Designing a nanobody against ADP-ribose pyrophosphatase

The target was an ADP-ribose pyrophosphatase from Bacillaceae, with this sequence: MKRYKVAVAVMVINAEDEFLLVKSRRGWEFPGGFIEDEEAIKDAAIREVKEESGINIELMKFLGLEQDIERTTCVFLFKGRPVSGKLTSSYETEDVGYYPLDEVMNMISIEHFKERIFRCLNDEEIPSIITR

The binder was a nanobody, which started out as: QVQLVESGGGSVQAGGSLRLSCAASGYTLINYMVAWFRQAPGKGDERVAVIIVKYGLTNYADSVKGRFTISQDNAKNTVYLQMNSLKPEDTALYYCASKEVKLLVPVPVNWGQGTQVTVSS

Computed backbone of the complex, before any changes:
């Protein structure tokens, strides 16, 4: 019997309305990862952004859940903003940066990540649960 | 004075097509997102399609995916909803709404009044 894995992802948006993206082997992504043992979900969100990008963030809003049935994964999605730190790639990420919405639309290759942008814009429709 | 005005509604047989228009006046839609909603008799509102006008980024409700297409004509300051393969359950008052694209602050919504679509079997 497979157990669901829990992950986090953060839509980090700076004062210029740019999104923080990190580049992994899968391409450009929003920062995130799996929670660790005995780790609170919000702490994991903050930790993953720091580890992958060097940026300390404040979580602003819970956007909802993404359930991937085939991979037995549940992703907790947050909106956040940078508060300190310096953009720094890590051993897990090849590159990091802030990009405006029009560039983000061309950079991310995983189609369902584009839905996350709509959730950032639709306060009246969050939190939401999306199953795929 | 800002307004959104819908047009293009009417009656059509099942399997047919209609194109709705959402025209803005008093402001330009380029920095806005526009959504089409529908309200069927005795039911709550459903957002069927949305577009971020500047980028052409779209999203659709599962109930209309593959049948409805939202698009824009910036020269006419208008957003369209092309509705194909219409079914009787698509019968509803269709209305559009716009709001400015801002990621960090809430913004007011501009609503249209609606255009009726009736699909007969």
């Amino acid at each position: 019997m497979k157990r669901y894995k829990v992950a986090v992802a953060v839509m980090v948006i700076n004062a210029e309305d740019e999104f923080l993206l990190v580049k992994s082997r899968r391409g450009w992504e929003f920062p995130g990862g799996f929670i660790e043992d005995e780790e609170a979900i919000k702490d994991a969100a903050i930790r993953e952004v720091k580890e992958e990008s060097g940026i300390n963030i404040e979580l602003m809003k819970f956007l909802g859940l993404e359930q991937d049935i085939e991979r037995t994964t549940c992703v907790f999605l947050f909106k956040g903003r940078p508060v300190s730190g310096k953009l720094t790639s890590s051993y897990e990420t090849e590159d990091v940066g802030y990009y405006p919405l029009d560039e983000v639309m061309n950079m991310i290759s995983i189609e369902h990540f584009k839905e996350r942008i709509f959730r950032c814009l639709n306060d009246e429709e969050i939190p939401s649960i999306i199953t795929r | 004075q800002v307004q959104l005005v819908e047009s293009g509604g009417g009656s059509v047989q099942a399997g047919g097509s209609l194109r709705l228009s959402c025209a803005a006046s008093g402001y330009t839609l380029i920095n806005y997102m526009v959504a089409w909603f529908r309200q069927a008799p005795g039911k709550g509102d459903e957002r069927v399609a949305v577009i971020i006008v500047k980028y052409g980024l779209t999203n659709y409700a599962d109930s209309v995916k593959g049948r409805f297409t939202i698009s824009q004509d910036n020269a006419k300051n208008t957003v369209y909803l092309q509705m194909n393969s219409l079914k009787p359950e698509d019968t509803a008052l269709y209305y559009c709404a716009s709001k400015e694209v801002k990621l960090l602050v809430p913004v007011p919504v501009n609503w249209g009044q609606g255009t009726q679509v009736t699909v007969s079997s």

Let us begin with the site, numbering each chain sequentially rather than by an antibody scheme. The target presented a hydrophobic helical surface around F118 and L121, with strand residues I13, D17, F19 and K79 alongside. From the binder's CDR2, V50, I52, L57 and N59 gathered around F118, while Y55 lay against target L101 and D102. Binder M33, in CDR1, rested on L121, as did V101 in CDR3. Further along CDR3, L103 and L104 reached the strands, and R47 in the binder's framework met target N122 and E125.

All the structures and outcomes here came from computational prediction, and none was measured. Each round tested a replacement in the binder against the best design so far, which we will call the reference.

1. With T58L installed in CDR2, the nanobody was predicted to be an equivalent binder. The threonine had only grazed target F118, and the leucine found no lasting contact. Binder Y55 and L57 picked up target M105 and K114, respectively, without evident benefit. The starting design remained the reference.

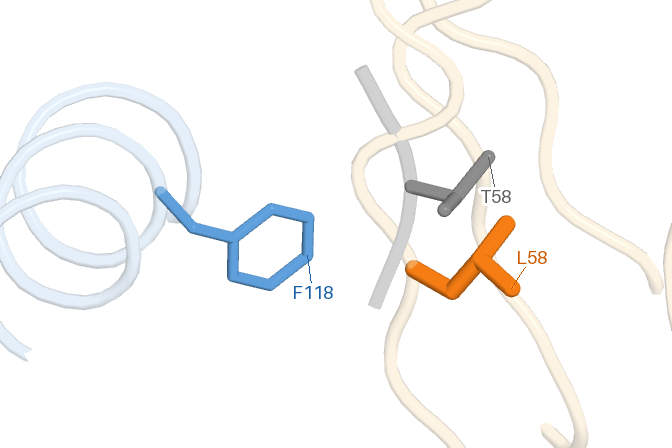
T58L near target F118, with the old side chain in gray, the new one in orange and the target in blue. In every panel, a dashed line is a polar contact in that particular model; the text goes by what most predictions agree on, which may be fewer bonds.

2. Consider M33F, in CDR1. Relative to the reference, predicted affinity was lowered. The methionine had rested on target L121, but with phenylalanine the complex could not be placed reliably. A rigid ring may have been hard to fit where a flexible chain had been, though we had no dependable contacts to confirm it.

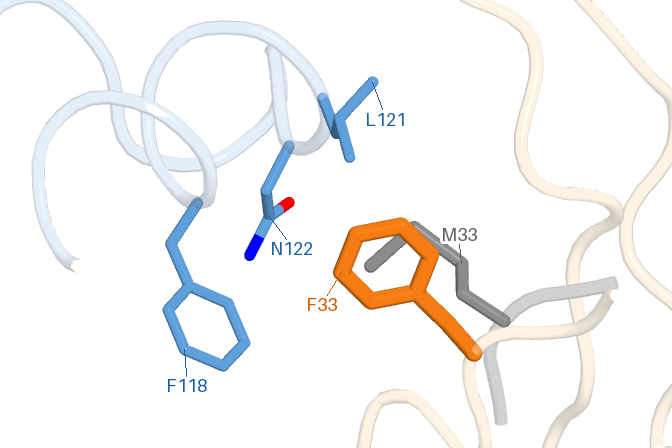
M33F with target F118, L121 and N122.

3. The likely effect of L103N, in CDR3, was that binding got much weaker. The leucine had nestled among target I13, D17, F19 and L121, with its backbone hydrogen-bonded to K79. Asparagine gave no trustworthy bound arrangement. It is close to leucine in size, so the probable difficulty was burying a polar amide in a largely hydrophobic pocket.

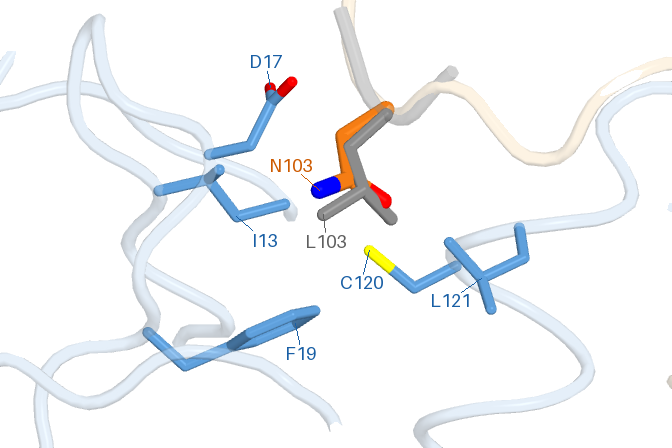
L103N with target I13, D17, F19, C120 and L121.

4. For L57I, in CDR2, predicted binding to the target was steady. Both isomers lay against target M105 and F118, suggesting that this patch accepted either branching pattern. Binder R47 stopped leaning on target E125 at no apparent cost, and the reference stayed as it was.

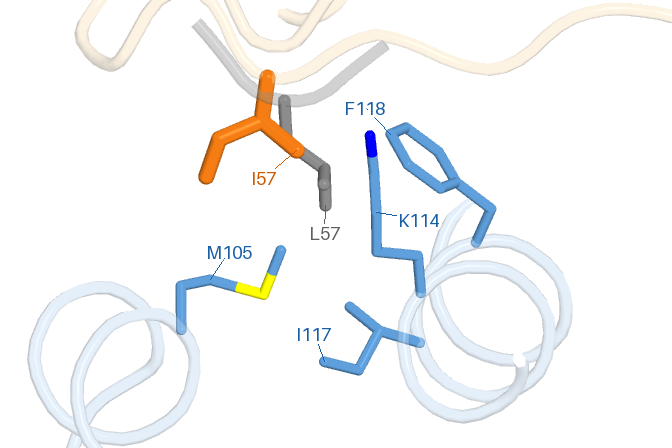
L57I beside target M105, K114, I117 and F118.

5. I52V, also in CDR2, had a neutral influence on modelled binding. The smaller valine still reached target F118 and L121. Elsewhere, binder K54 and Y55 gained polar interactions with target D102, and Y55 met M105, while binder L57 left F118 and K99 lost its hydrogen bond to the L121 backbone. These shifts may have cancelled out, and isoleucine was retained.

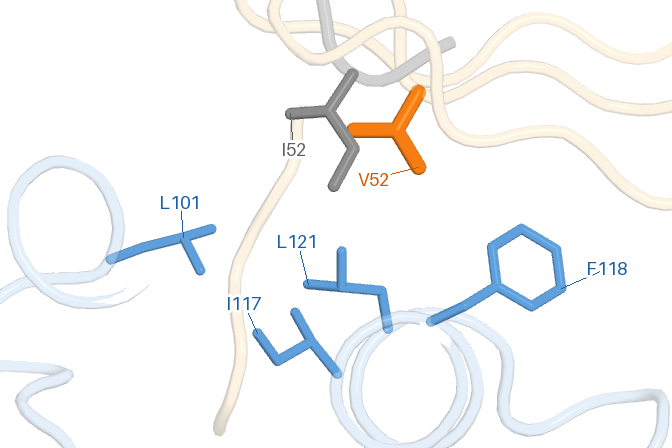
I52V with target L101, I117, F118 and L121.

6. L104S, in CDR3, likely made the nanobody a much tighter binder. The leucine had lain on target I13 and M60, whereas the serine hydrogen-bonded to target D17 through both side chain and backbone. A small hydroxyl group is a natural partner for a carboxylate, which plausibly outweighed the lost packing. Farther away, binder R47 moved its salt bridge from target E125 to D123, binder K54 paired with target D102, and Y55 bonded to the D102 backbone. This design became the reference.

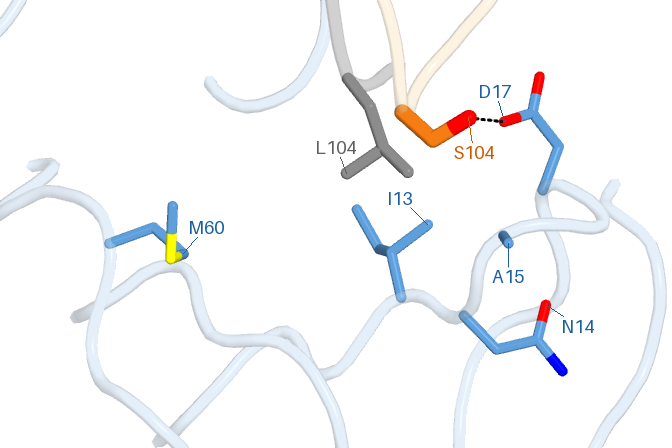
L104S with target I13, N14, A15, D17 and M60.

7. With M33E installed, the nanobody was expected to be an inferior binder. The glutamate traded methionine's packing against target L121 for a hydrogen bond to N122. Binder R47 also bonded to N122 but lost its salt bridge to D123, and binder K99 let go of the L121 backbone. A charge beside a hydrophobic surface was probably a poor exchange, and methionine stayed.

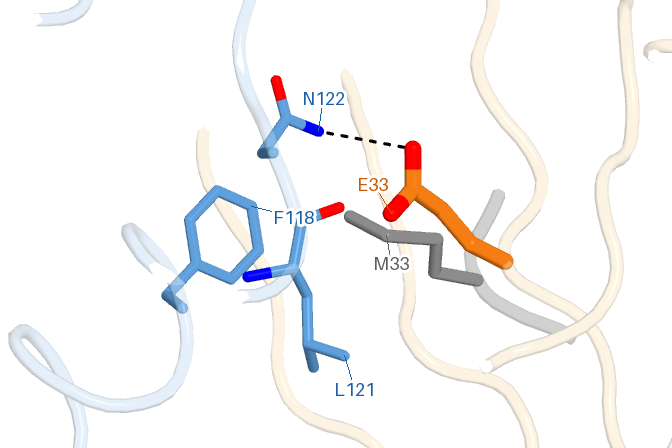
M33E beside target F118, L121 and N122.

8. Consider I52L, in CDR2. Predicted affinity was raised, and the replacement joined S104 in the reference. Leucine touched target F118 and L121 just as isoleucine had, and the only other change was that binder L103 stopped packing against target D17. The contacts did not explain the gain, although moving the branch away from the backbone may have eased the fit.

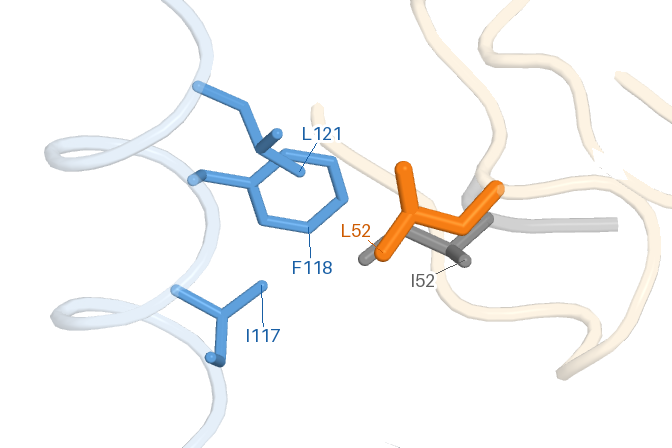
I52L with target I117, F118 and L121.

9. The likely effect of L57F was that binding got weaker. The phenylalanine kept leucine's contacts with target M105 and F118 and added K114, so no missing partner accounted for the decline. Perhaps the broad ring sat less comfortably here than an aliphatic chain. The reference kept its leucine.

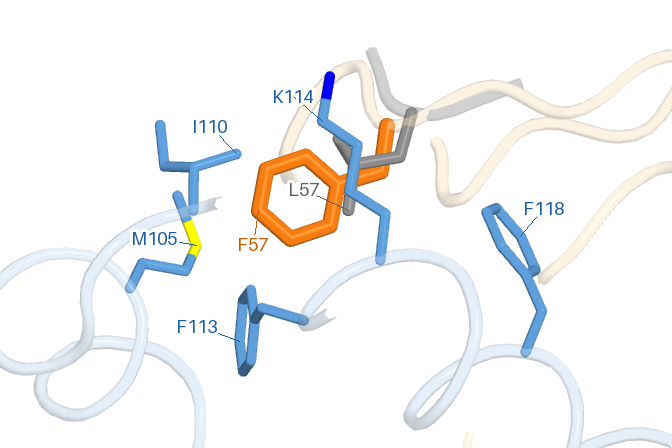
L57F among target M105, I110, F113, K114 and F118.

10. For M33I, computed binding to the target was lower. Isoleucine touched target F118 and N122 as well as L121, methionine's partner, so again a wider reach brought no advantage. Taken with the phenylalanine and glutamate results, this suggested that the position suited a chain that was both nonpolar and unbranched.

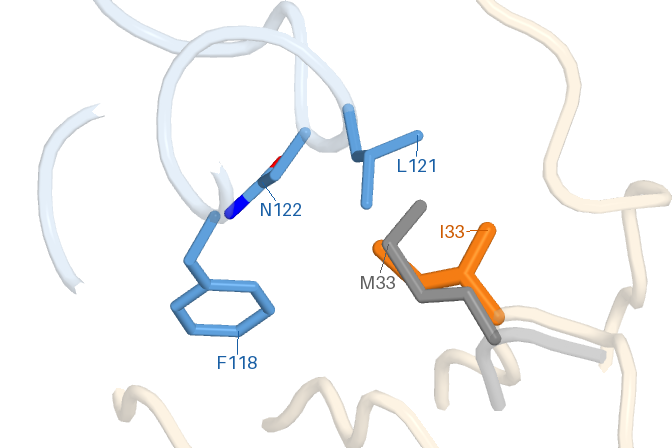
M33I with target F118, L121 and N122.

11. L103F, within CDR3, favored binding in the prediction. In the reference, leucine contacted target I13, F19, C120 and L121, with backbone hydrogen bonds to D17 and K79. Phenylalanine preserved all of these and also pressed against D17, L101 and I117, apparently filling the pocket more completely. Although binder L52 lost touch with target L121, F103 was carried forward alongside L52 and S104.

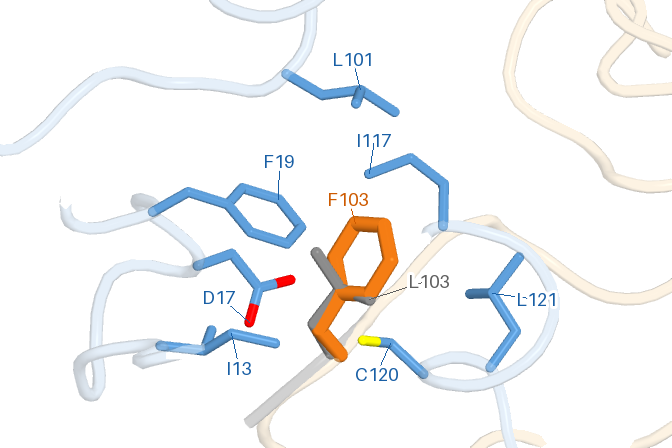
L103F among target I13, D17, F19, L101, I117, C120 and L121.

12. Y55A, in CDR2, likely made the nanobody a looser binder. The tyrosine had covered target L101, D102 and M105 and hydrogen-bonded to both the side chain and backbone of D102. Alanine kept only M105. Binder K54 settled against D102, but that seemed insufficient to make up for so small a side chain.

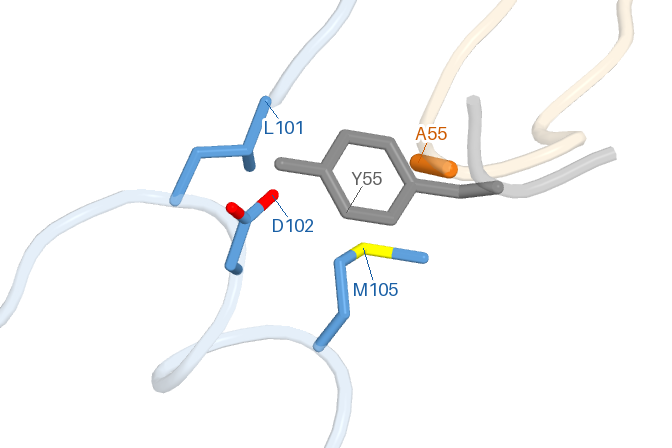
Y55A with target L101, D102 and M105.

13. With Y55N installed, the nanobody was predicted to be an equivalent binder. Notice that asparagine, like alanine, kept only target M105, so tyrosine's bonds to D102 could not have been essential. This time binder L52 regained target L121 and binder L57 reached I110 and I117, while S104 lost a hydrogen bond to the backbone of target A15. The added packing may have compensated. Tyrosine stayed in the reference.

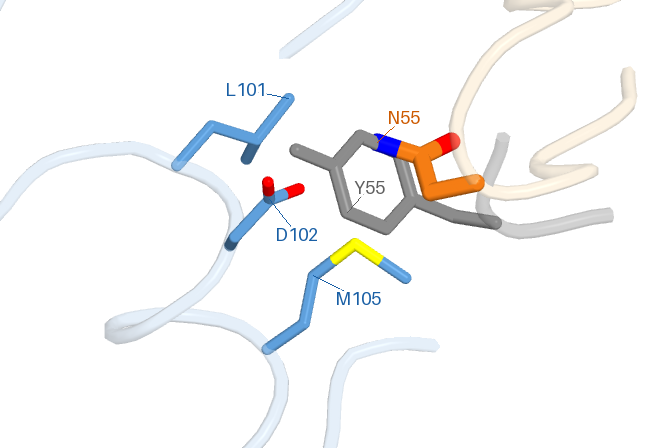
Y55N beside target L101, D102 and M105.

14. Consider S104L, which restored the starting residue. Relative to the reference, predicted affinity was lowered. By now the serine was touching target A15 and hydrogen-bonding to its backbone, as well as to D17. Leucine gave these up to return to I13 and M60, and binder R47 regained its salt bridge with target E125. The reversal supported the idea that polar contacts were worth more here.

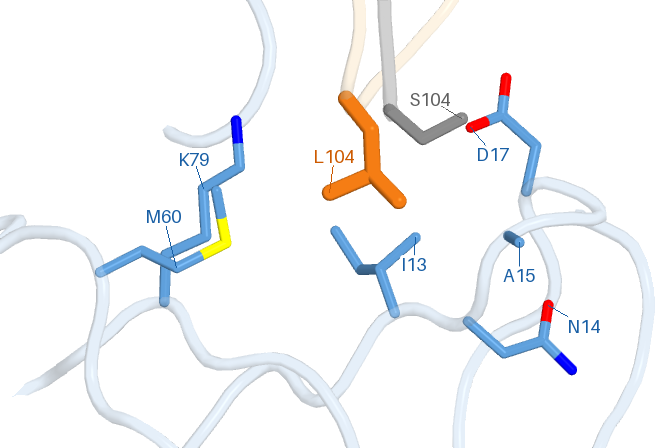
S104L with target I13, N14, A15, D17, M60 and K79.

15. The likely effect of F103V was that binding got far weaker. Valine held the backbone hydrogen bonds to target D17 and K79 and still touched I13, D17 and L121, but fell short of F19, L101, I117 and C120. Elsewhere, binder L52 regained L121 and binder N59 left F118. An anchored backbone was apparently not enough with the pocket underfilled.

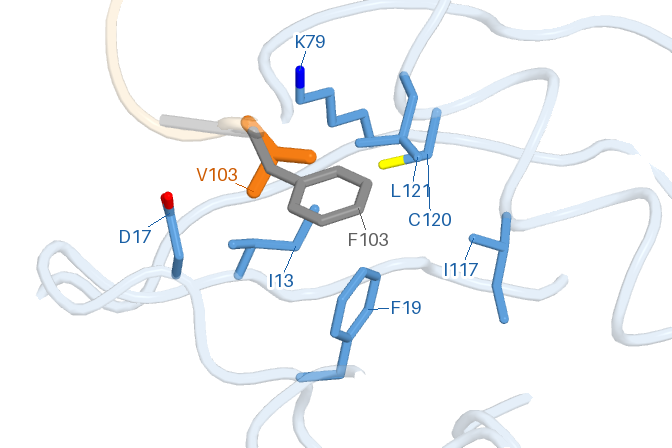
F103V among target I13, D17, F19, K79, I117, C120 and L121.

16. For S104P, modelled binding was much lower. Proline merely brushed target D17, losing serine's hydrogen bonds to D17 and A15. It has neither a hydroxyl nor a backbone NH to donate, and its ring may also have distorted the loop, since neighboring F103 lost its own backbone bond to D17. Renewed contact between binder L52 and target L121 did not rescue it.

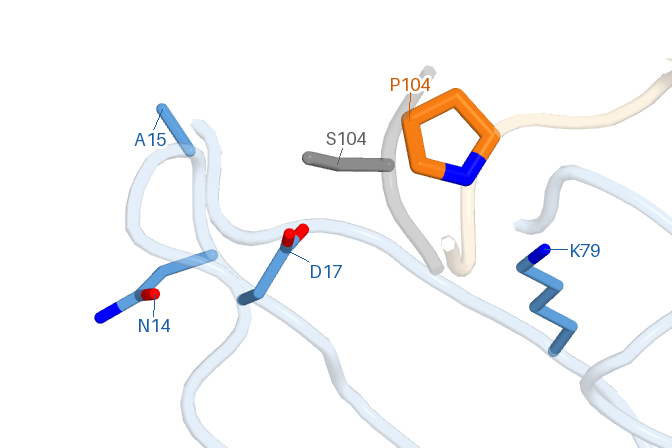
S104P with target N14, A15, D17 and K79.

17. F103Y, within CDR3, strongly disfavored binding in the prediction. Tyrosine touched the same target residues as phenylalanine and kept the backbone bonds to D17 and K79, so the contacts alone offered no explanation. One reasonable inference was that its hydroxyl lost its surrounding water in the hydrophobic pocket without gaining a hydrogen bond in return.

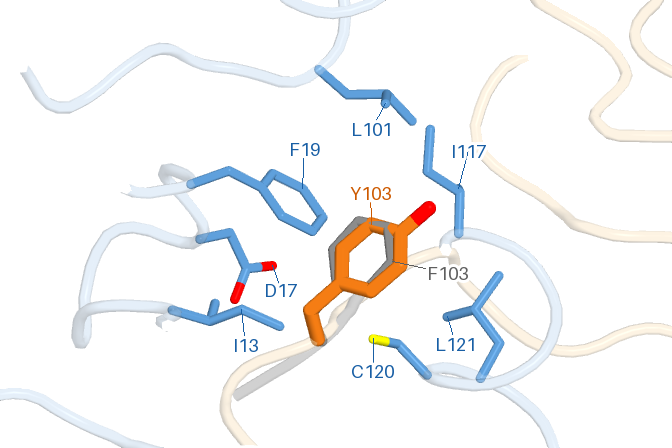
F103Y among target I13, D17, F19, L101, I117, C120 and L121.

18. L57Y, in CDR2, likely made the nanobody a looser binder. In this reference, leucine lay against target M105, K114 and F118, and tyrosine lost M105. Binder L52 also left F118, and Y55 lost its bond to the target D102 backbone. New contacts from binder M33 to F118, and from R47 to N122 and E125, did not compensate. As with phenylalanine, a ring seemed to fit this position poorly.

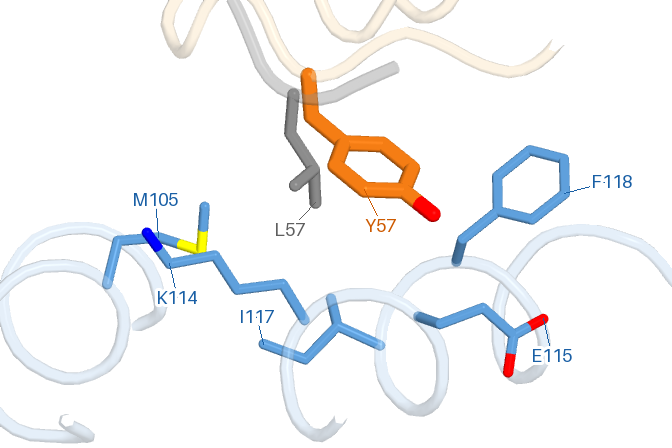
L57Y with target M105, K114, E115, I117 and F118.

The best design was therefore the one from round 11, carrying I52L, L103F and L104S, and it was predicted to bind far better than the start. Its sequence was: QVQLVESGGGSVQAGGSLRLSCAASGYTLINYMVAWFRQAPGKGDERVAVILVKYGLTNYADSVKGRFTISQDNAKNTVYLQMNSLKPEDTALYYCASKEVKFSVPVPVNWGQGTQVTVSS

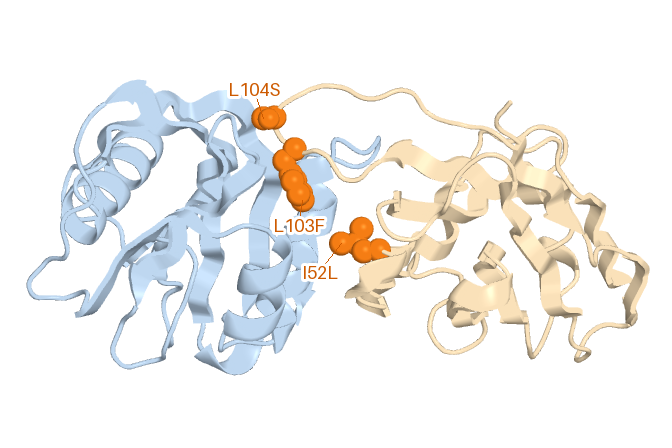
The whole final complex, with the target in pale blue, the binder in pale orange and the side chains that differ from the start as orange spheres.

So what did this target want from a binder? Above all, the predictions favored a hydrophobic anchor next to a small hydrogen-bond donor in CDR3. At binder position 103, that meant phenylalanine, filling the pocket lined by target I13, F19, L101, I117, C120 and L121. Leucine served less well, and valine, asparagine and tyrosine were strongly disfavored. At 104, it meant serine, bonding to target D17 and A15, with leucine and especially proline to be avoided.

Around target F118 and L121, the predictions favored nonpolar chains of moderate size: leucine at binder position 52, leucine or isoleucine rather than an aromatic ring at 57, and methionine rather than phenylalanine, isoleucine or glutamate at 33. Position 55 accepted tyrosine or asparagine but suffered with alanine, and 58 was indifferent to the one change tried. Across the site, the predictions appeared to reward a side chain's shape and polarity more than how much of the target it touched.